# A minibinder along the strand edge of PorC

The surface covered by this binder lies on pyruvate synthase subunit PorC from Planctomycetota. It comprises an exposed strand, a helix on one side and a loop on the other. The 88-residue binder pairs a strand with the target's and lays its first helix across the loop.

Target sequence: MQTTETKIAIAGFGGQGIVLAGNILARAAVLEKKNVTGMVSYGVEMRGGTANATIVISDDEIASPVVERPDAAMLLNQPSVDRFVPAIEPGGVAIINGSLASCKLDRDDLDVCCLPAGELARSLGNIRVANITALGAFVAMTEVVKMSNVVRAIEDLFGSKKPQLLAINDKALEAGAKAAAKNKA

Starting binder: MKKLEKFLKDLKEELRKKENAEEIIIELYEKNGEKVVIDPKGSPEKLKRNAEIVEKNIKEIKDPEFREKVKKVVEVVREVVEEWKKKQ

A model of the two together, with the target as the first chain:
């Protein structure tokens, strides 16, 4: 039982690309020969209309598909922050979309990146890559997968159909990673 | 073996907490690239149908350990769906 499972929560409104961000991350982990289990939840009684994707990544056999206390979370709106921040493991990581949520938390033990994901995406010319900017910050802070494999995962998922979108996704990842580096520096 | 039993137990309990399991999509990844998705598409009957489709195609799964895991996940899904039918 030496291998540690990394438990991840990605949450936001429907349409913010929660599932896509999770699939990119899962694909990147498989490129590194890691085990992955994912679960997507659209609960009828989701508070504020949130959706979430939970992902478990491990170098070894995964002991549970259930993420009750994530090690790291990517939270794209206020209802997701309200729901998931209390559940994050002590000393865990939170990427918060400051465009749609308050980054003022009732916890002082988390490693927090307050990312203006909407503004960053807009400056790149496409608001729809806000989830990818958040993903870039997430990968930079957690290093759960290598950024190069996130790039390859995006190419694998979209490259043949929408090659023009690869450049903006790369720029979105970079913008997110730079924002995360400022918080650590 | 022990980890798989815990995995299935935790999955079963999580599915039971959702009175309507069509609100959960289960994604299983094998480290060499095989992927199986159990997607209920919003109803208990669709969850059962999706699990049955996966079961019919299970021999196409190359990795034997992953194949066994998928078989057991499908069994858990079926069990929970039958429980919901009795509660309906």
């Amino acid at each position: 039982m030496q291998t540690t499972e990394t438990k991840i929560a990605i949450a936001g409104f429907g349409g913010q690309g929660i599932v896509l961000a999770g699939n990119i991350l899962a694909r990147a982990a498989v490129l590194e020969k890691k085990n992955v289990t994912g679960m997507v939840s659209y609960g009828v009684e989701m508070r504020g209309g949130t959706a979430n994707a939970t992902i478990v990544i491990s170098d070894d056999e995964i002991a549970s598909p259930v993420v009750e206390r994530p090690d790291a979370a990517m939270l794209l709106n206020q209802p997701s922050v309200d729901r998931f921040v209390p559940a994050i493991e002590p000393g865990g990581v939170a990427i918060i979309n400051g465009s749609l949520a308050s980054c003022k938390l009732d916890r002082d033990d988390l490693d927090v990146c307050c990312l203006p994901a909407g503004e960053l995406a807009r400056s790149l010319g496409n608001i729809r890559v806000a989830n990818i900017t958040a993903l870039g910050a997430f990968v930079a802070m957690t290093e759960v997968v290598k950024m190069s494999n996130v790039v390859r995962a995006i190419e694998d998922l979209f490259g043949s159909k929408k090659p023009q979108l690869l450049a903006i996704n790369d720029k979105a990842l970079e913008a997110g990673a730079k924002a995360a580096a400022k918080n650590k520096a | 073996m022990k980890k798989l039993e815990k995995f299935l137990k935790d999955l079963k309990e999580e599915l039971r907490k959702k009175e309507n399991a069509e609100e959960i999509i289960i994604e299983l990844y094998e480290k060499n690239g095989e992927k199986v998705v159990i997607d209920p598409k919003g109803s208990p009957e669709k969850l059962k149908r999706n699990a049955e489709i996966v079961e019919k195609n299970i021999k196409e799964i190359k990795d034997p350990e992953f194949r066994e895991k998928v078989k057991k996940v499908v069994e858990v899904v079926r069990e929970v769906v039958e429980e919901w039918k009795k509660k309906q």

All structures are predicted, and each effect comes from comparing computed interfaces rather than from measurement. Every variant is built on the incumbent, the best design so far, and judged against it. Changed residues belong to the binder, and the residues they touch belong to the target.

## The paired strand and its flanks

The first variant is K3->R/I26->W. K3, in the first helix, packs on E61 and A63 and hydrogen-bonds to the E61 backbone, while strand residue I26 grazes G38 and M39. The pair is expected to impair binding. W26 bonds to T37 and packs on M39 and P65, but R3 loses A63, and binder E27 leaves G38. The indole's bulk may disturb the strand.

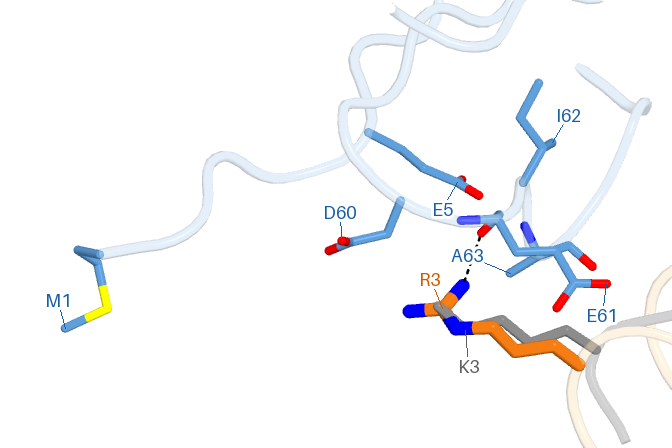
K3->R beside target E61 and A63, with the old side chain gray, the new one orange and target residues blue. In every panel, a dashed line is a polar contact in that particular model; a bond that most other predictions lack is treated as absent in the text.

In E23->D/L28->I, E23 pairs through its backbone with Y42 and packs on it, and L28 brushes V36 and T37. The changes are predicted to weaken binding. Both replacements keep these contacts, and only binder E27's packing on G38 disappears, leaving the result largely unexplained.

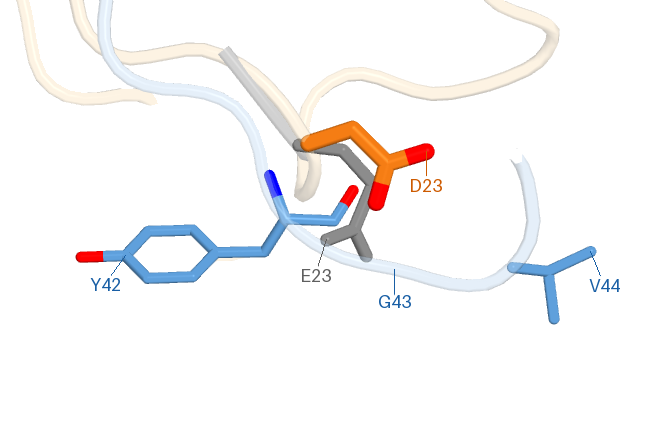
E23->D with target Y42, G43 and V44.

I25->L/L28->I repeats the second change and alters I25, which pairs with and packs on V40. The model says the interface weakens. L25 keeps both contacts and binder K31 gains a bond to the D59 backbone, but E27 again leaves G38. The shared I28 is a possible cause, though never tested alone.

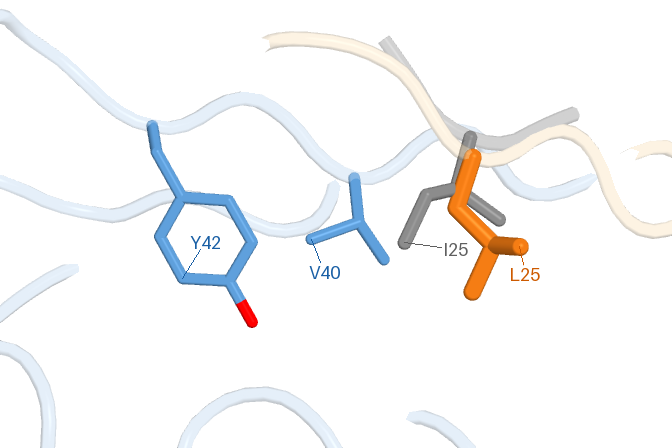
I25->L with target V40 and Y42.

L11->F/K31->Q changes a helix residue resting on M39 and P65 and a loop residue resting on K33. The predicted grip loosens. F11 keeps its partners, and Q31 adds K34, N35 and a bond to the K33 backbone, yet binder K3 loses its bond to E61. The larger ring may displace the helix.

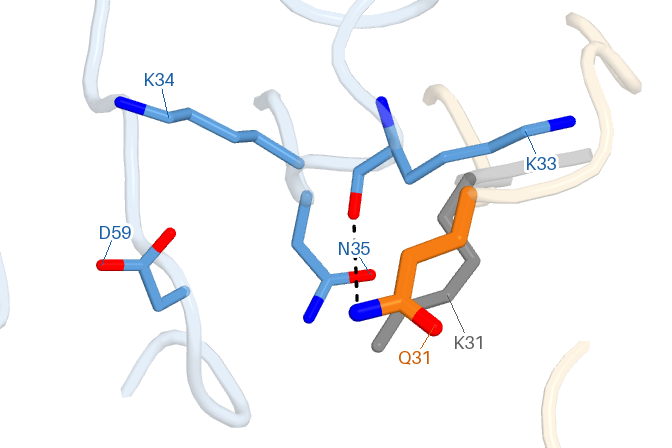
K31->Q with target K33, K34, N35 and D59.

E27->D/N57->E shortens a residue that pairs with and packs on G38, and alters a second-helix position with no lasting target contact. This is predicted to improve binding, and the variant becomes the incumbent. D27 retains its contacts, E57 makes none, and binder K31 gains a backbone hydrogen bond to N35. That bond may help, but neither change can be singled out.

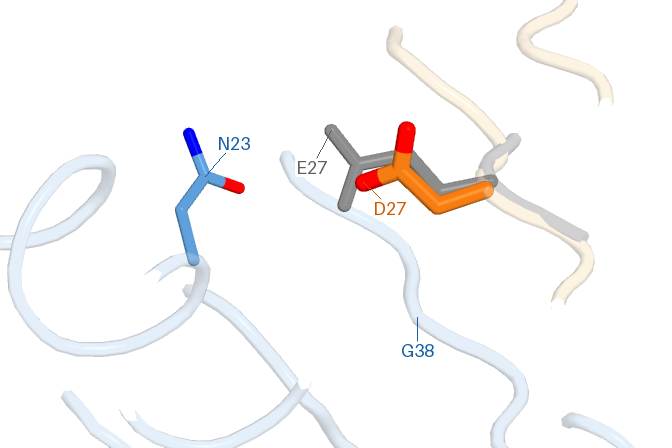
E27->D with target N23 and G38.

Next comes E30->K/K31->R. E30 only skims V30 and N35, whereas K31 now packs on K33, K34 and N35 and bonds to N35 and the D59 backbone. Computed binding strengthens, and both changes are carried forward. K30 forms a salt bridge with E61, and R31 adds a bond to the K33 backbone. The charge reversal plausibly suits this acidic loop, although binder E65 now also lies near target E61.

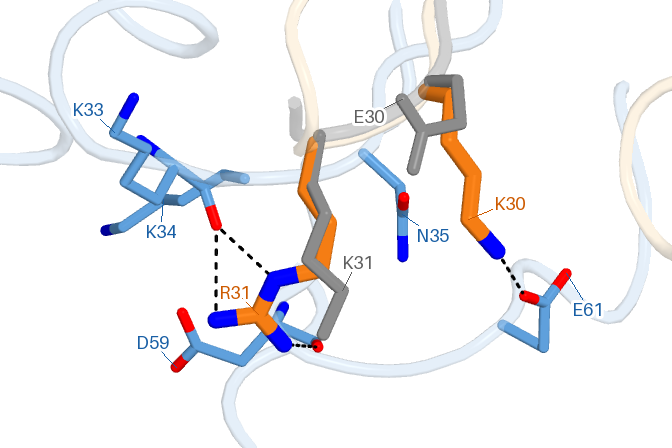
E30->K/K31->R with target K33, K34, N35, D59 and E61.

## The first helix and the ends of the strand

F7->W/K30->R alters the salt-bridging lysine and F7, which packs on T37, I62, A63, S64 and P65 and shares a backbone hydrogen bond with A63. The model says the interface weakens greatly. W7 loses A63, R30 forms no bridge, and binder K3 releases E61 and A63. The indole may be too large to let the helix settle.

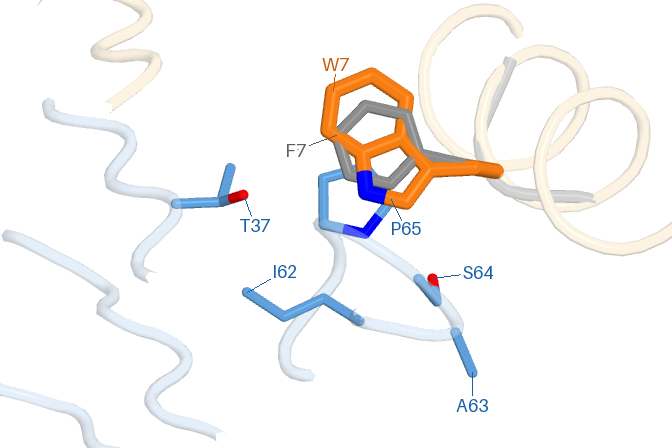
F7->W with target T37 and I62 through P65.

F7->K/R31->K replaces the same ring and the arginine lying along K33 to N35. The predicted grip loosens sharply. No reliable bound arrangement emerges, so contacts cannot be read. Placing a charge on the ring's largely nonpolar seat is the likelier cause, since lysine has already served at position 31.

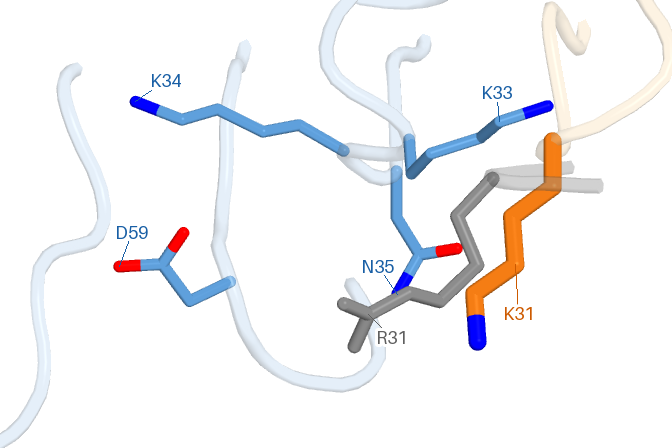
R31->K with target K33, K34, N35 and D59.

In K18->N/Y29->H, K18 packs on M39 and S41 and bonds to S41, while Y29 covers A26, V30 and V36 and pairs with the V36 backbone. The changes make little difference to predicted binding, and the incumbent stays. H29 preserves the tyrosine's contacts, whereas N18 hardly reaches S41. Apparently a smaller ring suffices, and K18's contacts are dispensable here.

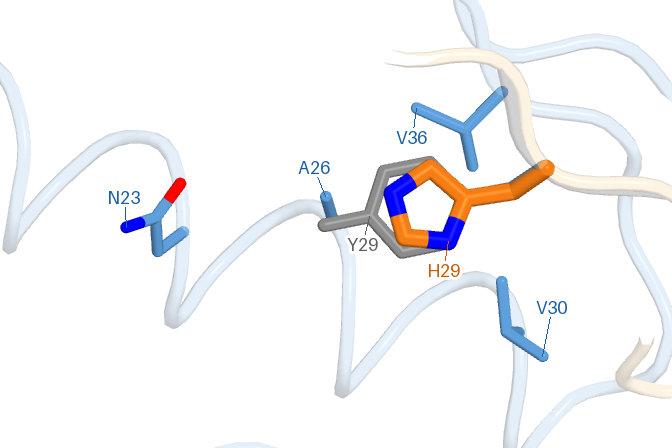
Y29->H with target N23, A26, V30 and V36.

F7->I/R31->D removes the ring from T37 and I62 to P65, and the arginine from K33 to N35 and D59. Binding is predicted to weaken substantially. I7 reaches only S64, D31 merely brushes V30, and binder K3 lets go, although K18 gains a salt bridge with target E45. Hydrophobicity alone seems insufficient at position 7, and aspartate may sit poorly near target D59.

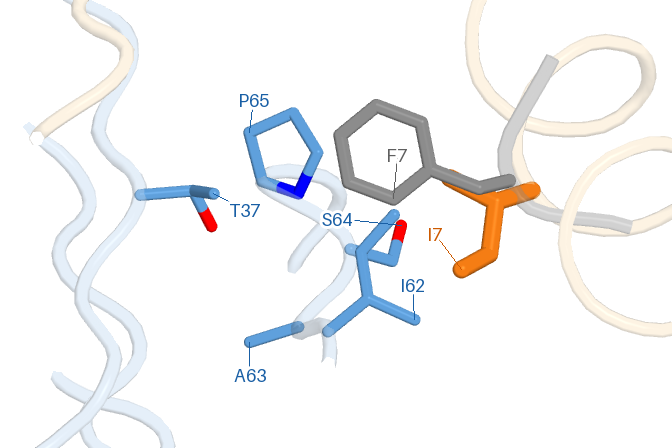
F7->I with target T37 and I62 through P65.

K18->R/E23->P changes the lysine on M39 and S41 and the strand residue paired with Y42. The model says the interface is much weaker. R18 makes only glancing contacts, and P23 packs on Y42, but backbone pairing with Y42 vanishes at binder positions 22 and 23. Proline lacks an amide hydrogen and probably frays this end of the strand.

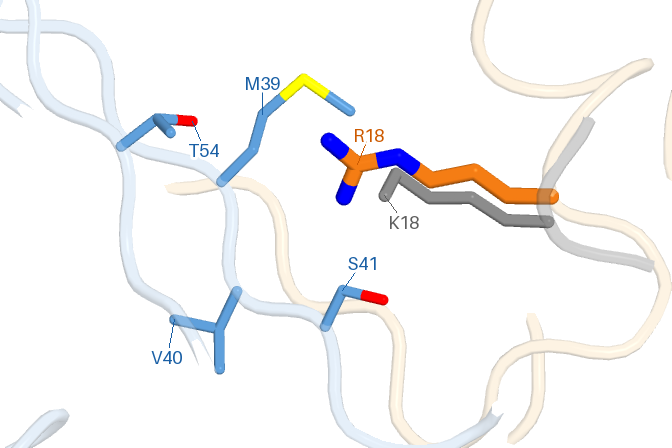
K18->R with target M39, V40 and S41.

F7->E/R31->K again exchanges the ring on the I62 to P65 loop and the arginine beside K33. The modelled grip loosens markedly. E7 touches I62 and S64 and bonds to the A63 backbone, but loses T37 and P65 and approaches the like-charged target E5. K31 retains little contact, and binder D10 loses its bond to S64. Poor seating of the helix may affect the whole interface.

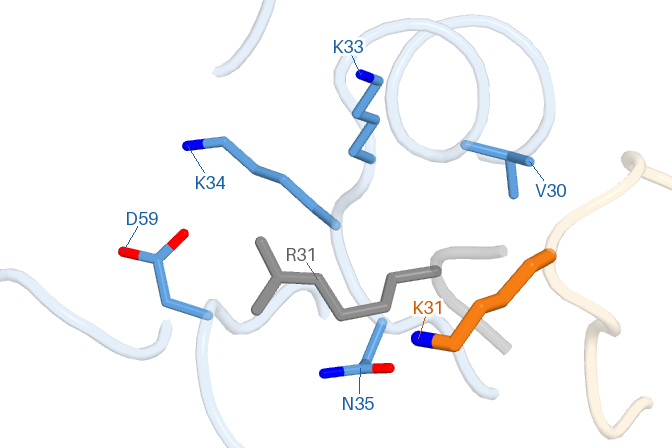
R31->K with target V30, K33, K34, N35 and D59.

K6->A/I24->R concerns two marginal contacts, K6 with A63 and S64, and I24 with V40. It is expected to impair binding severely. A6 stays peripheral, while R24 packs on M39 and S41. Binder E14 and K18 lose M39, and K18 its bond to S41. The arginine may crowd them out, or the lost isoleucine may have supported the binder's fold.

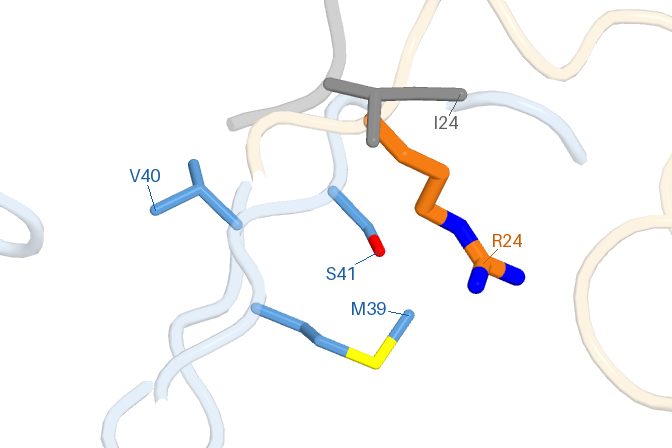
I24->R with target M39, V40 and S41.

F7->Y/L28->S adds a hydroxyl to the ring and shrinks L28, which now shares T37 with it. Predicted binding weakens considerably. Y7 keeps every contact and adds a bond to T37, but S28 scarcely reaches the target. Binder L11 and K18 lose M39, and E22 unpairs from Y42. Lost leucine packing could be responsible, so tyrosine itself remains unjudged.

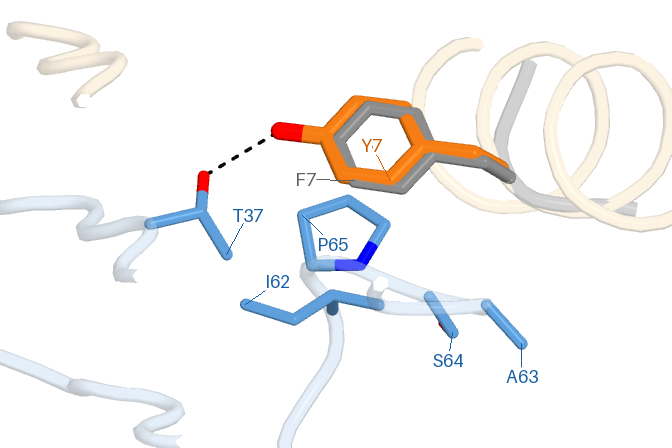
F7->Y with target T37 and I62 through P65.

## The middle of the strand and the adjoining loop

I25->A/R31->M replaces the isoleucine on V40 and the arginine bonded to K33, N35 and D59. The model says the interface weakens greatly. A25 keeps only its backbone pairing, and M31 only packing on K33. Binder K30 loses its salt bridge, and K18 leaves M39 and S41. Reduced packing and methionine's lack of a side-chain hydrogen-bond donor may both contribute.

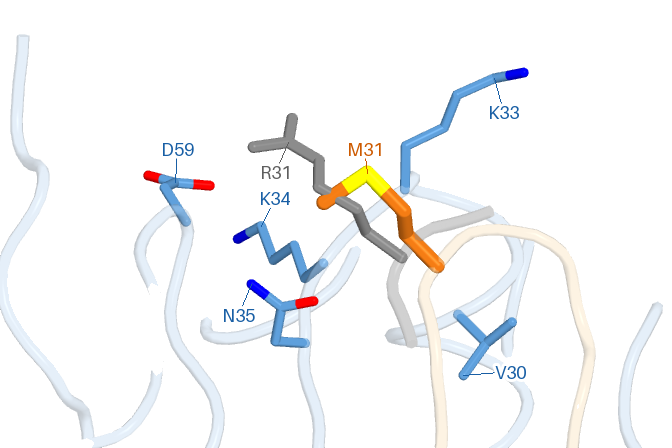
R31->M with target V30, K33, K34, N35 and D59.

D27->E/R31->K restores two starting residues, where D27 pairs with G38 and R31 holds K33 to N35 and D59. The predicted grip tightens, making this the incumbent. E27 keeps the pairing, and K31 keeps everything except the bond to the K33 backbone. The contacts do not explain the gain, which suggests that the earlier improvements owed more to the accompanying changes.

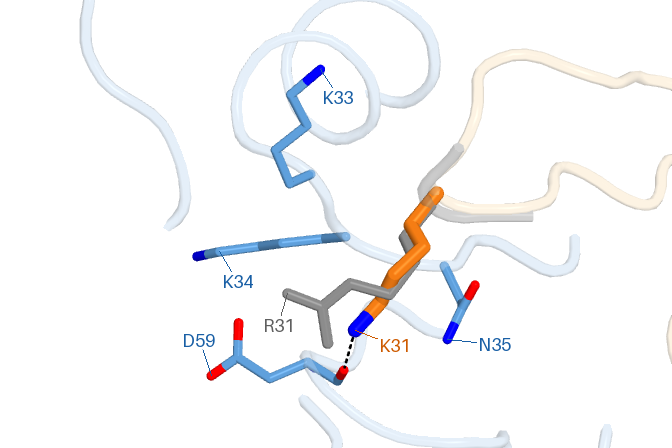
R31->K with target K33, K34, N35 and D59.

In K30->E/K69->M, K30 bridges to E61, and third-helix K69 lies lightly against T37, E61 and I62. The pair is predicted to impair binding. E30 only grazes V30, M69 has no persistent contact, and binder L28 leaves T37. Removing two positive charges near an acidic loop is a plausible cause, consistent with the earlier gain involving K30.

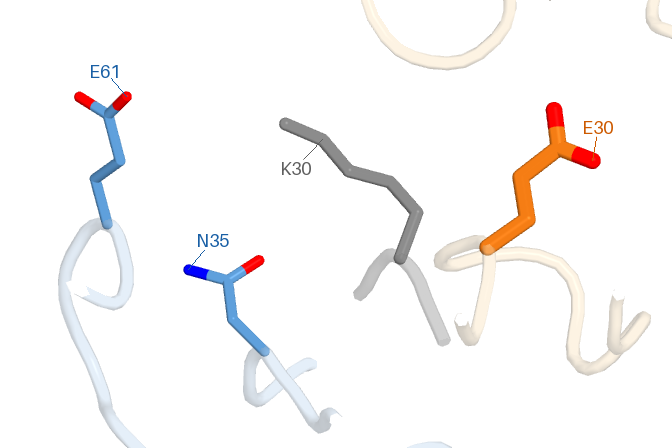
K30->E with target N35 and E61.

## What the surface favors

The best design comes from D27->E/R31->K and differs from the start only by E30->K/N57->E. Its interface is confidently modelled, and its predicted binding is far better than the start's.

Final binder: MKKLEKFLKDLKEELRKKENAEEIIIELYKKNGEKVVIDPKGSPEKLKRNAEIVEKEIKEIKDPEFREKVKKVVEVVREVVEEWKKKQ

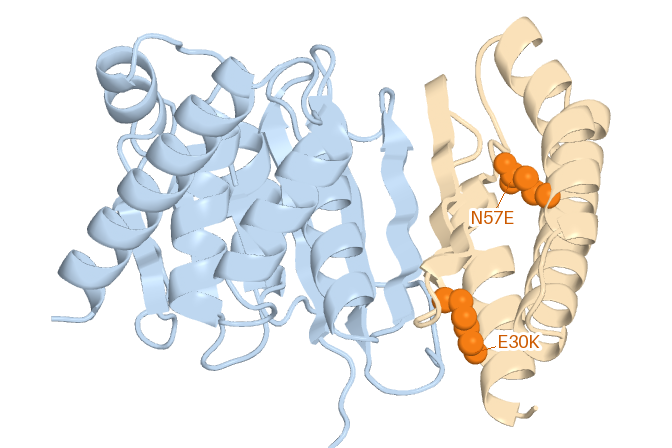
The final complex, with the target pale blue, the binder pale orange and side chains differing from the start as orange spheres.

Because changes came in pairs, individual preferences are inferences. The predictions favor an unbroken strand pairing binder positions 22, 23, 25, 27 and 29 with target Y42, V40, G38 and V36. They favor isoleucine at 24 and 25, leucine at 28, and a ring at 29, tyrosine or perhaps histidine, over the target helix.

In the binder's first helix, they favor F7 against target T37 and I62 to P65, supported by K3, D10 and L11. At the strand's far end, they favor lysine at 30 to meet target E61, and a long basic residue at 31 to reach target K33 to N35 and D59. The role of binder E57 remains unexplained.

The predictions argue against charged, aliphatic or oversized residues at binder position 7, proline in the paired strand, arginine at 24, small residues at 25 and 28, and acidic side chains at 30 and 31.